# Tuning a minibinder against a thioesterase

The target is a thioesterase from Gammaproteobacteria.

Target sequence: MARIQIDYPEQQTIFTHQAILRITDLNYGNHLAHDTLISLIHDARAQMFIAHGHREIDIEGVGIVVADLGICYRAEVFYPDTLTIEVAVDELSRKGGDLIYRVTKNSDGALVALAKTGIVFFDYQERKAVTVPEAFKAIVANATAQA

Starting binder sequence: SELIIYVDGQKVIVEVSVDGDRVTFVFHFEDGEIVVIIVPVDPDEVAEPVVEDGKISVKVRKR

In silico complex, binder last:
Amino acid sequence: MARIQIDYPEQQTIFTHQAILRITDLNYGNHLAHDTLISLIHDARAQMFIAHGHREIDIEGVGIVVADLGICYRAEVFYPDTLTIEVAVDELSRKGGDLIYRVTKNSDGALVALAKTGIVFFDYQERKAVTVPEAFKAIVANATAQA
Amino acid sequence: SELIIYVDGQKVIVEVSVDGDRVTFVFHFEDGEIVVIIVPVDPDEVAEPVVEDGKISVKVRKR
Repeated sequence: MARIQIDYPEQQTIFTHQAILRITDLNYGNHLAHDTLISLIHDARAQMFIAHGHREIDIEGVGIVVADLGICYRAEVFYPDTLTIEVAVDELSRKGGDLIYRVTKNSDGALVALAKTGIVFFDYQERKAVTVPEAFKAIVANATAQA
Repeated sequence: SELIIYVDGQKVIVEVSVDGDRVTFVFHFEDGEIVVIIVPVDPDEVAEPVVEDGKISVKVRKR
């Protein structure tokens, strides 16, 4: 049972990413440090934008800011394992939304973690939150229409 | 800093740290499960862990 409420929305996956662990990603217990997992989740999100011809800092002239984060760690990961990170959109609001991440261990399919980031679309020059770009709405619509 | 909460009778050690306008809570459960919650906190606000129905969250309120 999850200790926090993070539910992965099964039909709303927008991107799937493969992460390869480095020996330096582990702590003394030979398992993934939580700050390392946060970094891998960040890279998965960045790669999702890159796959669509954008960057986290430039999606039709705006970027994103991570407003909050929650992670529930469920299983240990050992070097040299690899991870599958699925990225989904749970909710979309006028200026942002929630991204949900499901991390599984490729060696046995075990759930490693569920994570959530609240994101806000942000104009860095004007230093203000802005409406979700049409390019991001298209990513979400195209991914969920093909489910 | 550290504090202790109880979730369904289980002792949970909570590490709390501040980095700029972000407060990080790391919850260590007895079975080895770890939960991390990071929330933005304005200078006039306080963030605190909350337990309801065996689930944890963080609530932010004005001082």

All structures and all effects of mutations described here are computed predictions, not measurements.

## 1. Binder position 39

The binder's Val39 only grazes the target's Asp68. What happens with lysine in place of Val39?

Predicted affinity decreases, so the starting sequence remains the working design. The variant has no reliably modelled placement on the target. Lysine might seem a natural partner for aspartate, but losing valine, which favors β-strands, may cost more than the charge offers.

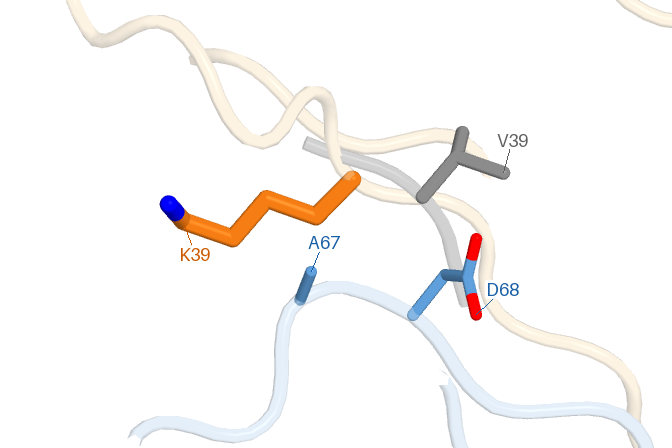
Lysine (orange) in place of the binder's Val39 (gray), overlaid on the earlier design's pose, with the target's Ala67 and Asp68 in blue. Here and below, any dashes link polar atoms that lie close in one sampled model; the text goes by what most predictions agree on, which may be fewer bonds.

## 2. Binder position 22

Arg22 of the binder donates a hydrogen bond to the backbone of the target's Val66. How does leucine in place of Arg22 fare?

The variant is a poorer predicted binder, and Arg22 stays. Its position on the target becomes uncertain, plausibly because a leucine side chain cannot supply that hydrogen bond.

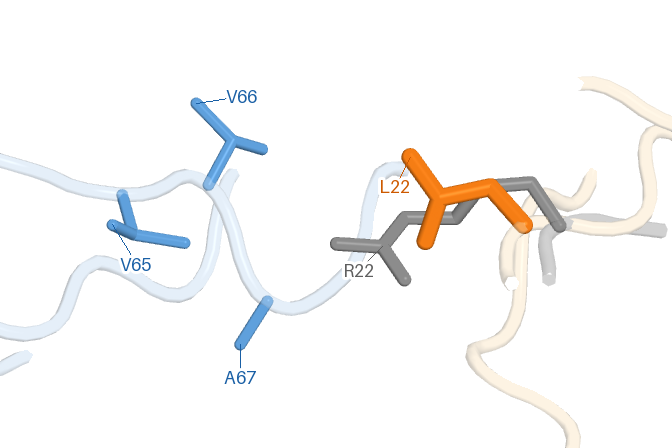
Leucine in place of the binder's Arg22, with the target's Val65, Val66 and Ala67.

## 3. Binder position 56

The binder's Ile56 rests against the target's Arg3 and Ile4 and shares a backbone hydrogen bond with that arginine. What does tryptophan in place of Ile56 do?

Computed binding goes down, and the mutation is dropped. No convincing complex emerges. The large indole ring may keep the two backbones from approaching closely enough to pair.

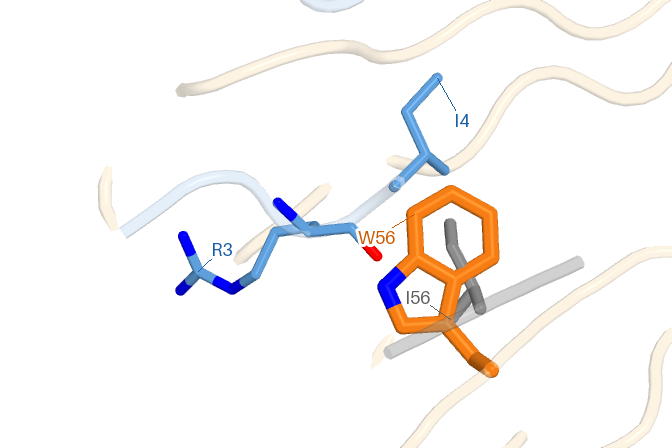
Tryptophan in place of the binder's Ile56, overlaid on the earlier pose, with the target's Arg3 and Ile4.

## 4. Binder position 55

On the same binder strand, Lys55 forms a hydrogen bond with the target's Gln5. What follows from phenylalanine in place of Lys55?

Predicted affinity is about the same, and the working design keeps lysine. The ring lies against the target's Ala2, Ile4 and Gln5, so new packing may roughly repay the lost hydrogen bond.

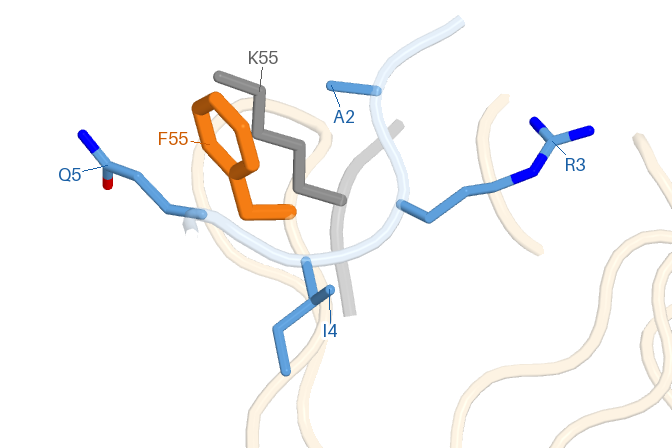
Phenylalanine in place of the binder's Lys55, with the target's Ala2 through Gln5.

## 5. Binder position 36

The binder's Val36 pairs its backbone with the target's Ile71 and nestles against the target's His34 and Tyr73. What is the effect of phenylalanine in place of Val36?

The design is predicted to bind worse, so valine stays. The variant cannot be placed with confidence. A likely explanation is that this space accommodates a compact side chain more easily than an aromatic ring.

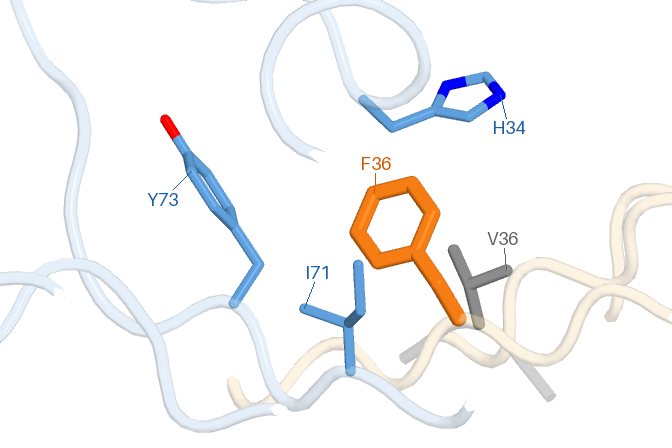
Phenylalanine in place of the binder's Val36, with the target's His34, Ile71 and Tyr73.

## 6. Binder position 33

Glu33 of the binder touches the target's Arg3 and Cys72, forming a salt bridge with the arginine. How does glutamine in place of Glu33 compare?

Computed binding hardly moves, and the mutation is not adopted. Glutamine still touches Cys72 but loses Arg3. At this stage the charge appears dispensable when the side chain keeps its size and polarity.

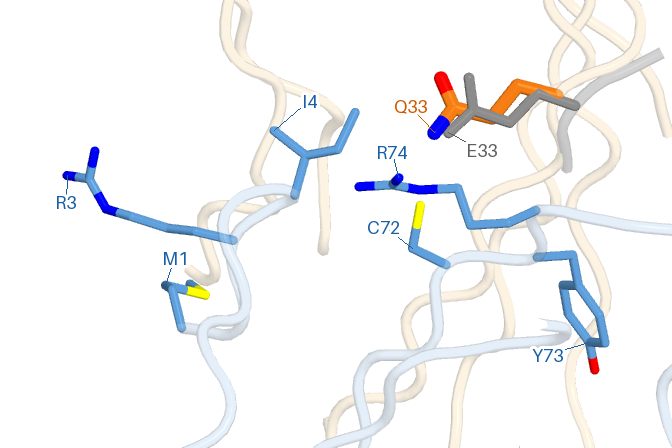
Glutamine in place of the binder's Glu33, with target residues including Arg3, Cys72 and Arg74.

## 7. Binder position 34

The binder's Ile34 meets the target's Tyr73 through both packing and a backbone hydrogen bond. What comes of methionine in place of Ile34?

The variant is expected to bind about equally well, and isoleucine remains. Methionine preserves both interactions, which suggests that either hydrophobic shape can serve beside the tyrosine.

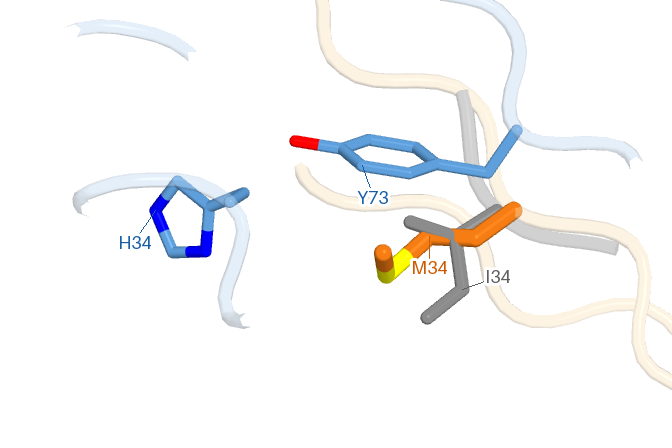
Methionine in place of the binder's Ile34, with the target's His34 and Tyr73.

## 8. Binder position 55

The working design still has Lys55 hydrogen-bonded to the target's Gln5. What about threonine in place of Lys55?

This step leaves predicted affinity essentially unchanged, and lysine is retained. Threonine only skims the target from Ala2 to Gln5, so the bond to Gln5 probably contributes little in this design.

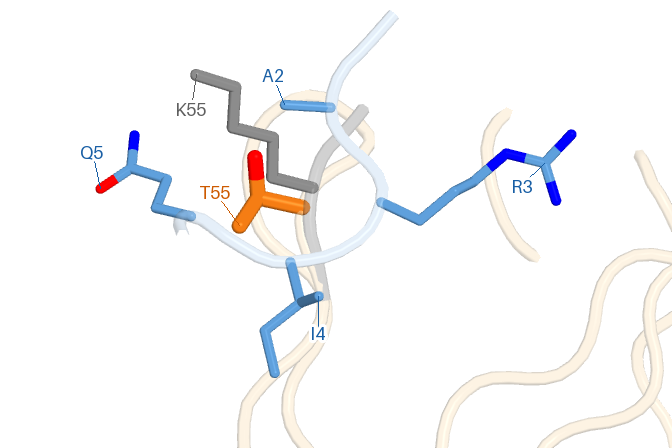
Threonine in place of the binder's Lys55, with the target's Ala2 through Gln5.

## 9. Binder position 38

The binder's Ile38 lies against the target's Leu69, and their backbones share a hydrogen bond. What does glutamine in place of Ile38 bring?

Predicted affinity increases, and Gln38 enters the working design. Both interactions with Leu69 persist. Elsewhere, the binder's Arg22 gains a hydrogen bond to the backbone of the target's Ala67, while the binder's Val26 and Val36 settle against the target's His34 and Ile71, respectively. Since glutamine gains no partner itself, the benefit may come from a small shift in how the binder sits.

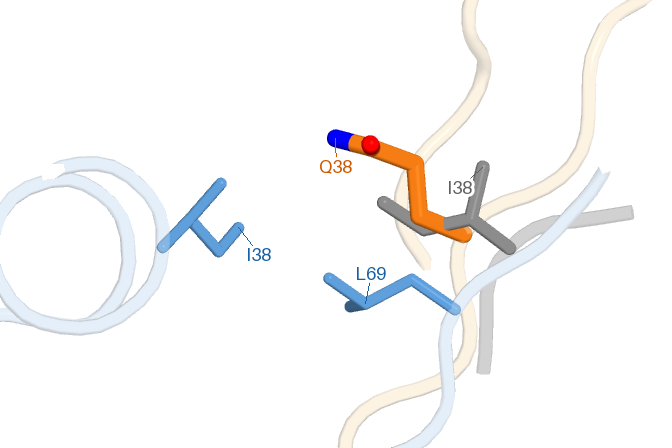
Glutamine in place of the binder's Ile38, with the target's Leu69 and the target's own Ile38.

## 10. Binder position 33

In the working design, Glu33 now forms a salt bridge with the target's Arg74. How does tryptophan in place of Glu33 turn out?

The result is expected to be a weaker binder and is set aside. No dependable arrangement of the complex is found. Because neutral glutamine is tolerated in step 6, the bulky ring is a likelier cause than loss of charge alone.

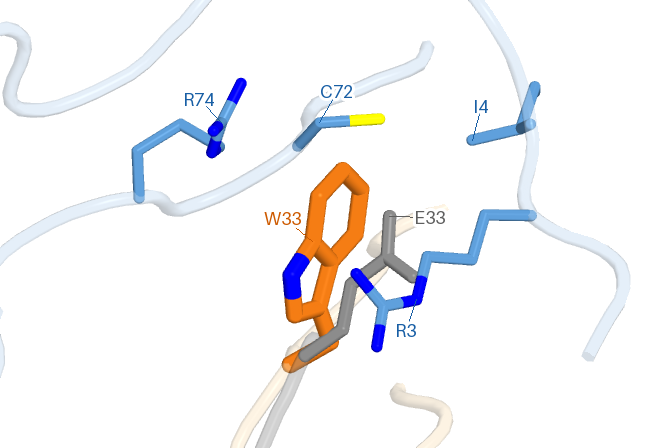
Tryptophan in place of the binder's Glu33, with the target's Arg3, Ile4, Cys72 and Arg74.

## 11. Binder position 56

The binder's Ile56 currently leans on the target's Ile4, without its earlier backbone bond to the target's Arg3. What happens with valine in place of Ile56?

Computed binding goes up sharply, and Val56 is carried forward with Gln38. The backbone bond to Arg3 returns. The binder's loop residue Asp31 gains a salt bridge and a backbone hydrogen bond with the target's Arg74, and the binder's Lys55 bonds to the backbone of the target's Ala2, although the binder's Val36 loses contact with the target's Tyr73. Trimming one carbon while keeping a strand-favoring branched shape may let the chains fit more closely.

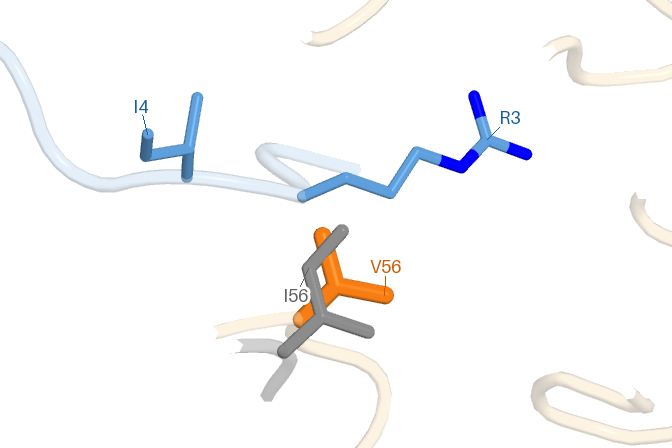
Valine in place of the binder's Ile56, with the target's Arg3 and Ile4.

## 12. Binder position 33

The binder's Glu33 now makes a salt bridge with the target's Arg3 and touches the target's Cys72. What is the effect of aspartate in place of Glu33?

The variant is a much poorer predicted binder, so glutamate stays. Aspartate forms salt bridges with the target's Arg3 and Arg74, but the binder's Asp31 loses Arg74 and its Lys55 loses the bond to the target's Ala2. The shorter acid may compete with Asp31 for the arginine, disturbing a more favorable arrangement.

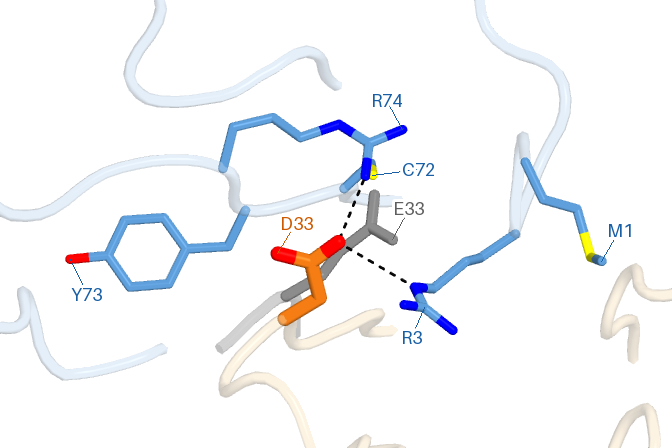
Aspartate in place of the binder's Glu33, with target residues including Arg3, Cys72 and Arg74.

## 13. Binder position 54

Gly54, in a binder loop, makes only glancing contact with the target's Met1, Ala2 and Arg3. How does tyrosine in place of Gly54 fare?

Predicted affinity decreases steeply, and glycine is kept. Tyrosine lies against Met1, and the target's Arg74 trades the binder's Asp31 for its Glu33. The bond from the binder's Lys55 to Ala2 also disappears. The loop may depend on glycine's small size or backbone freedom.

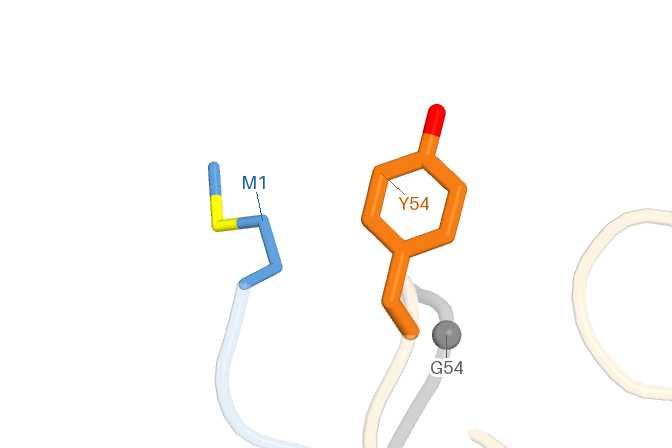
Tyrosine in place of the binder's Gly54, with the target's Met1.

## 14. Binder position 40

The binder's Pro40 sits against the target's Ala67. What follows from methionine in place of Pro40?

This design is predicted to bind far worse and is discarded. Methionine still touches Ala67, but the binder's Asp31 loses its links to the target's Arg74. Proline's rigidity may help position the whole strand, though the local contacts do not explain the drop.

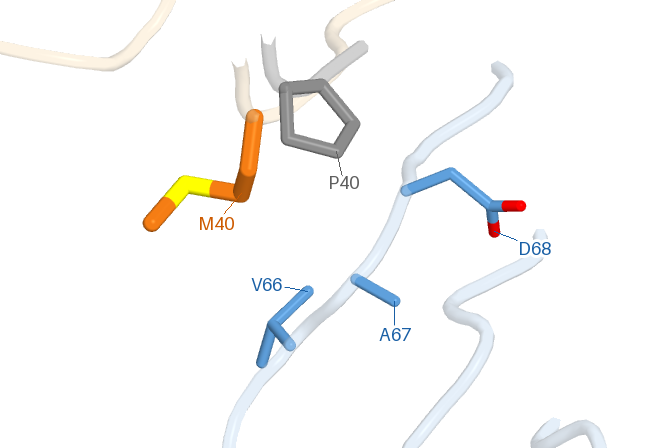
Methionine in place of the binder's Pro40, with the target's Val66, Ala67 and Asp68.

## 15. Binder position 29

Phe29, on a binder strand, presses against the target's Arg3. What does leucine in place of Phe29 do?

Computed binding goes down a long way, and phenylalanine remains. The variant has no trustworthy placement. An aromatic face can interact favorably with arginine's flat, charged group, so hydrophobicity alone is probably not enough here.

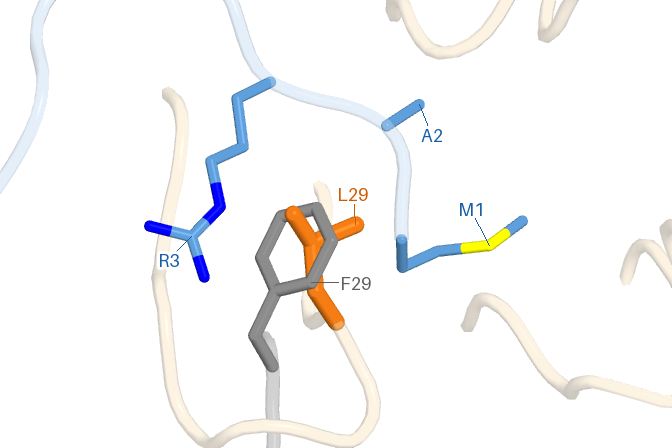
Leucine in place of the binder's Phe29, with the target's Met1, Ala2 and Arg3.

## 16. Binder position 10

Gln10, on the binder's second strand, just brushes the target's Arg3. What comes of arginine in place of Gln10?

A much weaker binder is expected, so the mutation is left out. The new arginine finds no lasting target contact. The binder's Glu33 gains packing against Arg3, while its Asp31 and Lys55 lose their bonds to the target's Arg74 and Ala2. Repulsion between the new arginine and Arg3 is one possible cause.

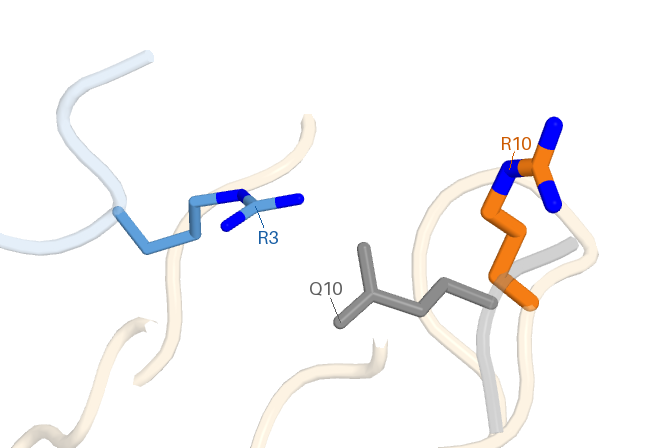
Arginine in place of the binder's Gln10, with the target's Arg3.

## 17. Binder position 56

The binder's Val56 shares a backbone hydrogen bond with the target's Arg3. How does glutamine in place of Val56 compare?

Predicted affinity decreases greatly, and valine stays. Glutamine touches Arg3 without making the backbone bond. The binder's Asp31 lets go of the target's Arg74, and its Glu33 shifts its packing from the target's Cys72 to Arg3. Taken with the tryptophan and isoleucine results, this suggests that a small, branched side chain best supports the backbone pairing.

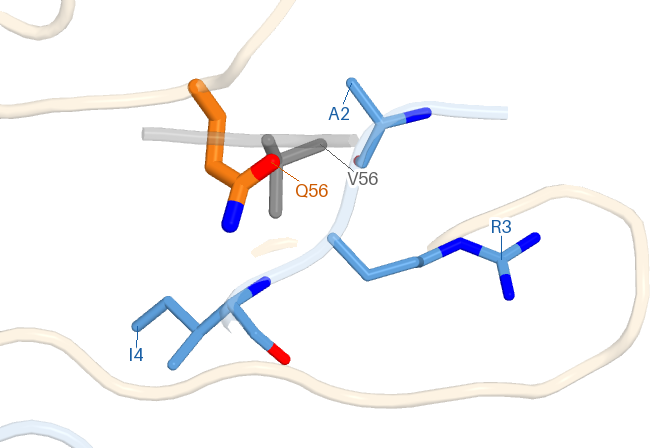
Glutamine in place of the binder's Val56, with the target's Ala2, Arg3 and Ile4.

## 18. Binder position 55

The binder's Lys55 now bonds to the backbone of the target's Ala2 and lies along the target's Arg3. What happens with tyrosine in place of Lys55?

The variant is predicted to bind much worse, and lysine is kept. Tyrosine spreads over the target from Ala2 to Gln5, but the binder's Asp31 loses the target's Arg74, and its Val36 moves its packing from the target's Ile71 to Tyr73. Phenylalanine and threonine are tolerated in the starting design, so lysine may matter only in the fit reached since then.

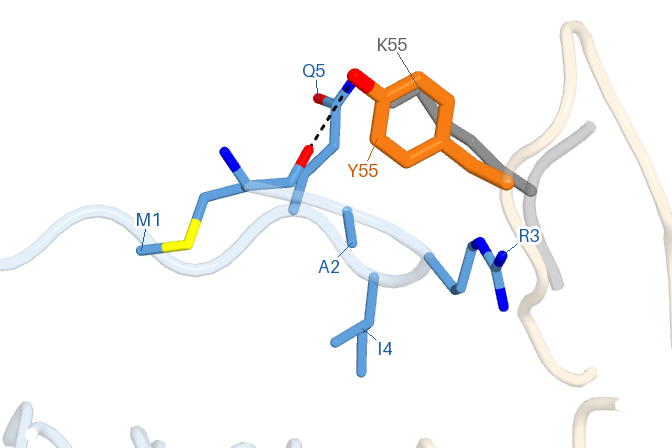
Tyrosine in place of the binder's Lys55, with the target's Met1 through Gln5.

## 19. Binder position 35

The binder's Val35 contacts the target's Ile4 and Cys72. What is the effect of isoleucine in place of Val35?

The variant is a better predicted binder and becomes the working design. Isoleucine keeps both contacts and also reaches the target's Arg3, although the binder's Glu33 no longer touches Cys72. The extra carbon probably fills spare room while preserving the branching that suits a strand.

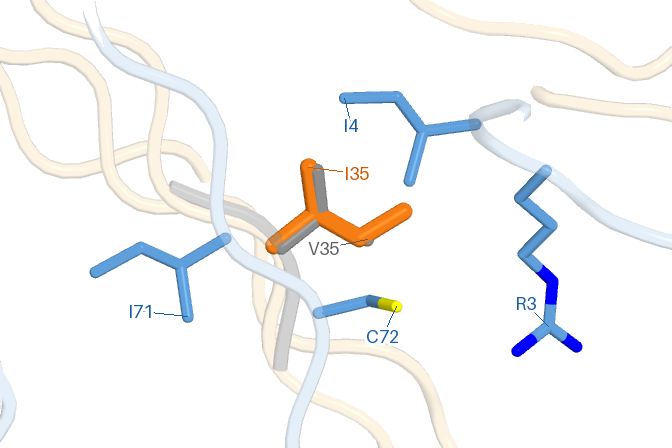
Isoleucine in place of the binder's Val35, with the target's Arg3, Ile4, Ile71 and Cys72.

## The resulting design

The best design overall carries isoleucine in place of Val35, glutamine in place of Ile38 and valine in place of Ile56. It is predicted to bind far better than the starting design, and its interface is modelled with confidence.

Final binder sequence: SELIIYVDGQKVIVEVSVDGDRVTFVFHFEDGEIIVIQVPVDPDEVAEPVVEDGKVSVKVRKR

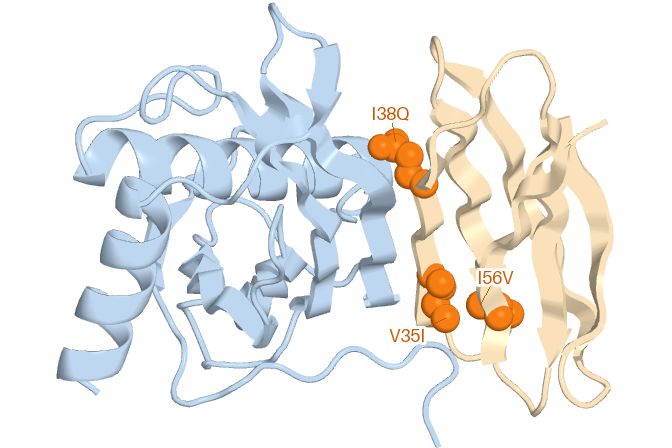
The whole final complex, with the target in pale blue, the binder in pale orange and the binder's changed side chains, Ile35, Gln38 and Val56, as orange spheres.

## What this target wants from a binder

The predictions favor backbone pairing at two sites. Binder positions 34, 36 and 38 pair with the target's strand at Tyr73, Ile71 and Leu69, and binder position 56 pairs with Arg3 near the target's N-terminus.

The favored binder side chains along these strands are modest in size: isoleucine or methionine at 34, isoleucine at 35, valine at 36, 39 and 56, and glutamine at 38. At one end of the interface, the predictions favor the binder's Arg22, which bonds to the backbone of the target's Val66 and Ala67, and its Pro40, which rests on Ala67.

At the other end, the target's Arg3 is best met by an aromatic ring at binder position 29, aspartate at 31 and glutamate at 33, with Gly54 and Lys55 nearby. The link from the binder's Asp31 to the target's Arg74 appears with the largest predicted gain and is missing from every later, poorer variant that can be reliably placed, though no step tests it directly.

The predictions argue against large rings at binder positions 33, 36, 54 and 56, added positive charge at 10 or 39, a shorter acid at 33 and glutamine at 56. Tyrosine at 55 is also disfavored in a design carrying Gln38 and Val56. Extra contacts at a mutated residue appear to help only when the wider interface stays largely intact.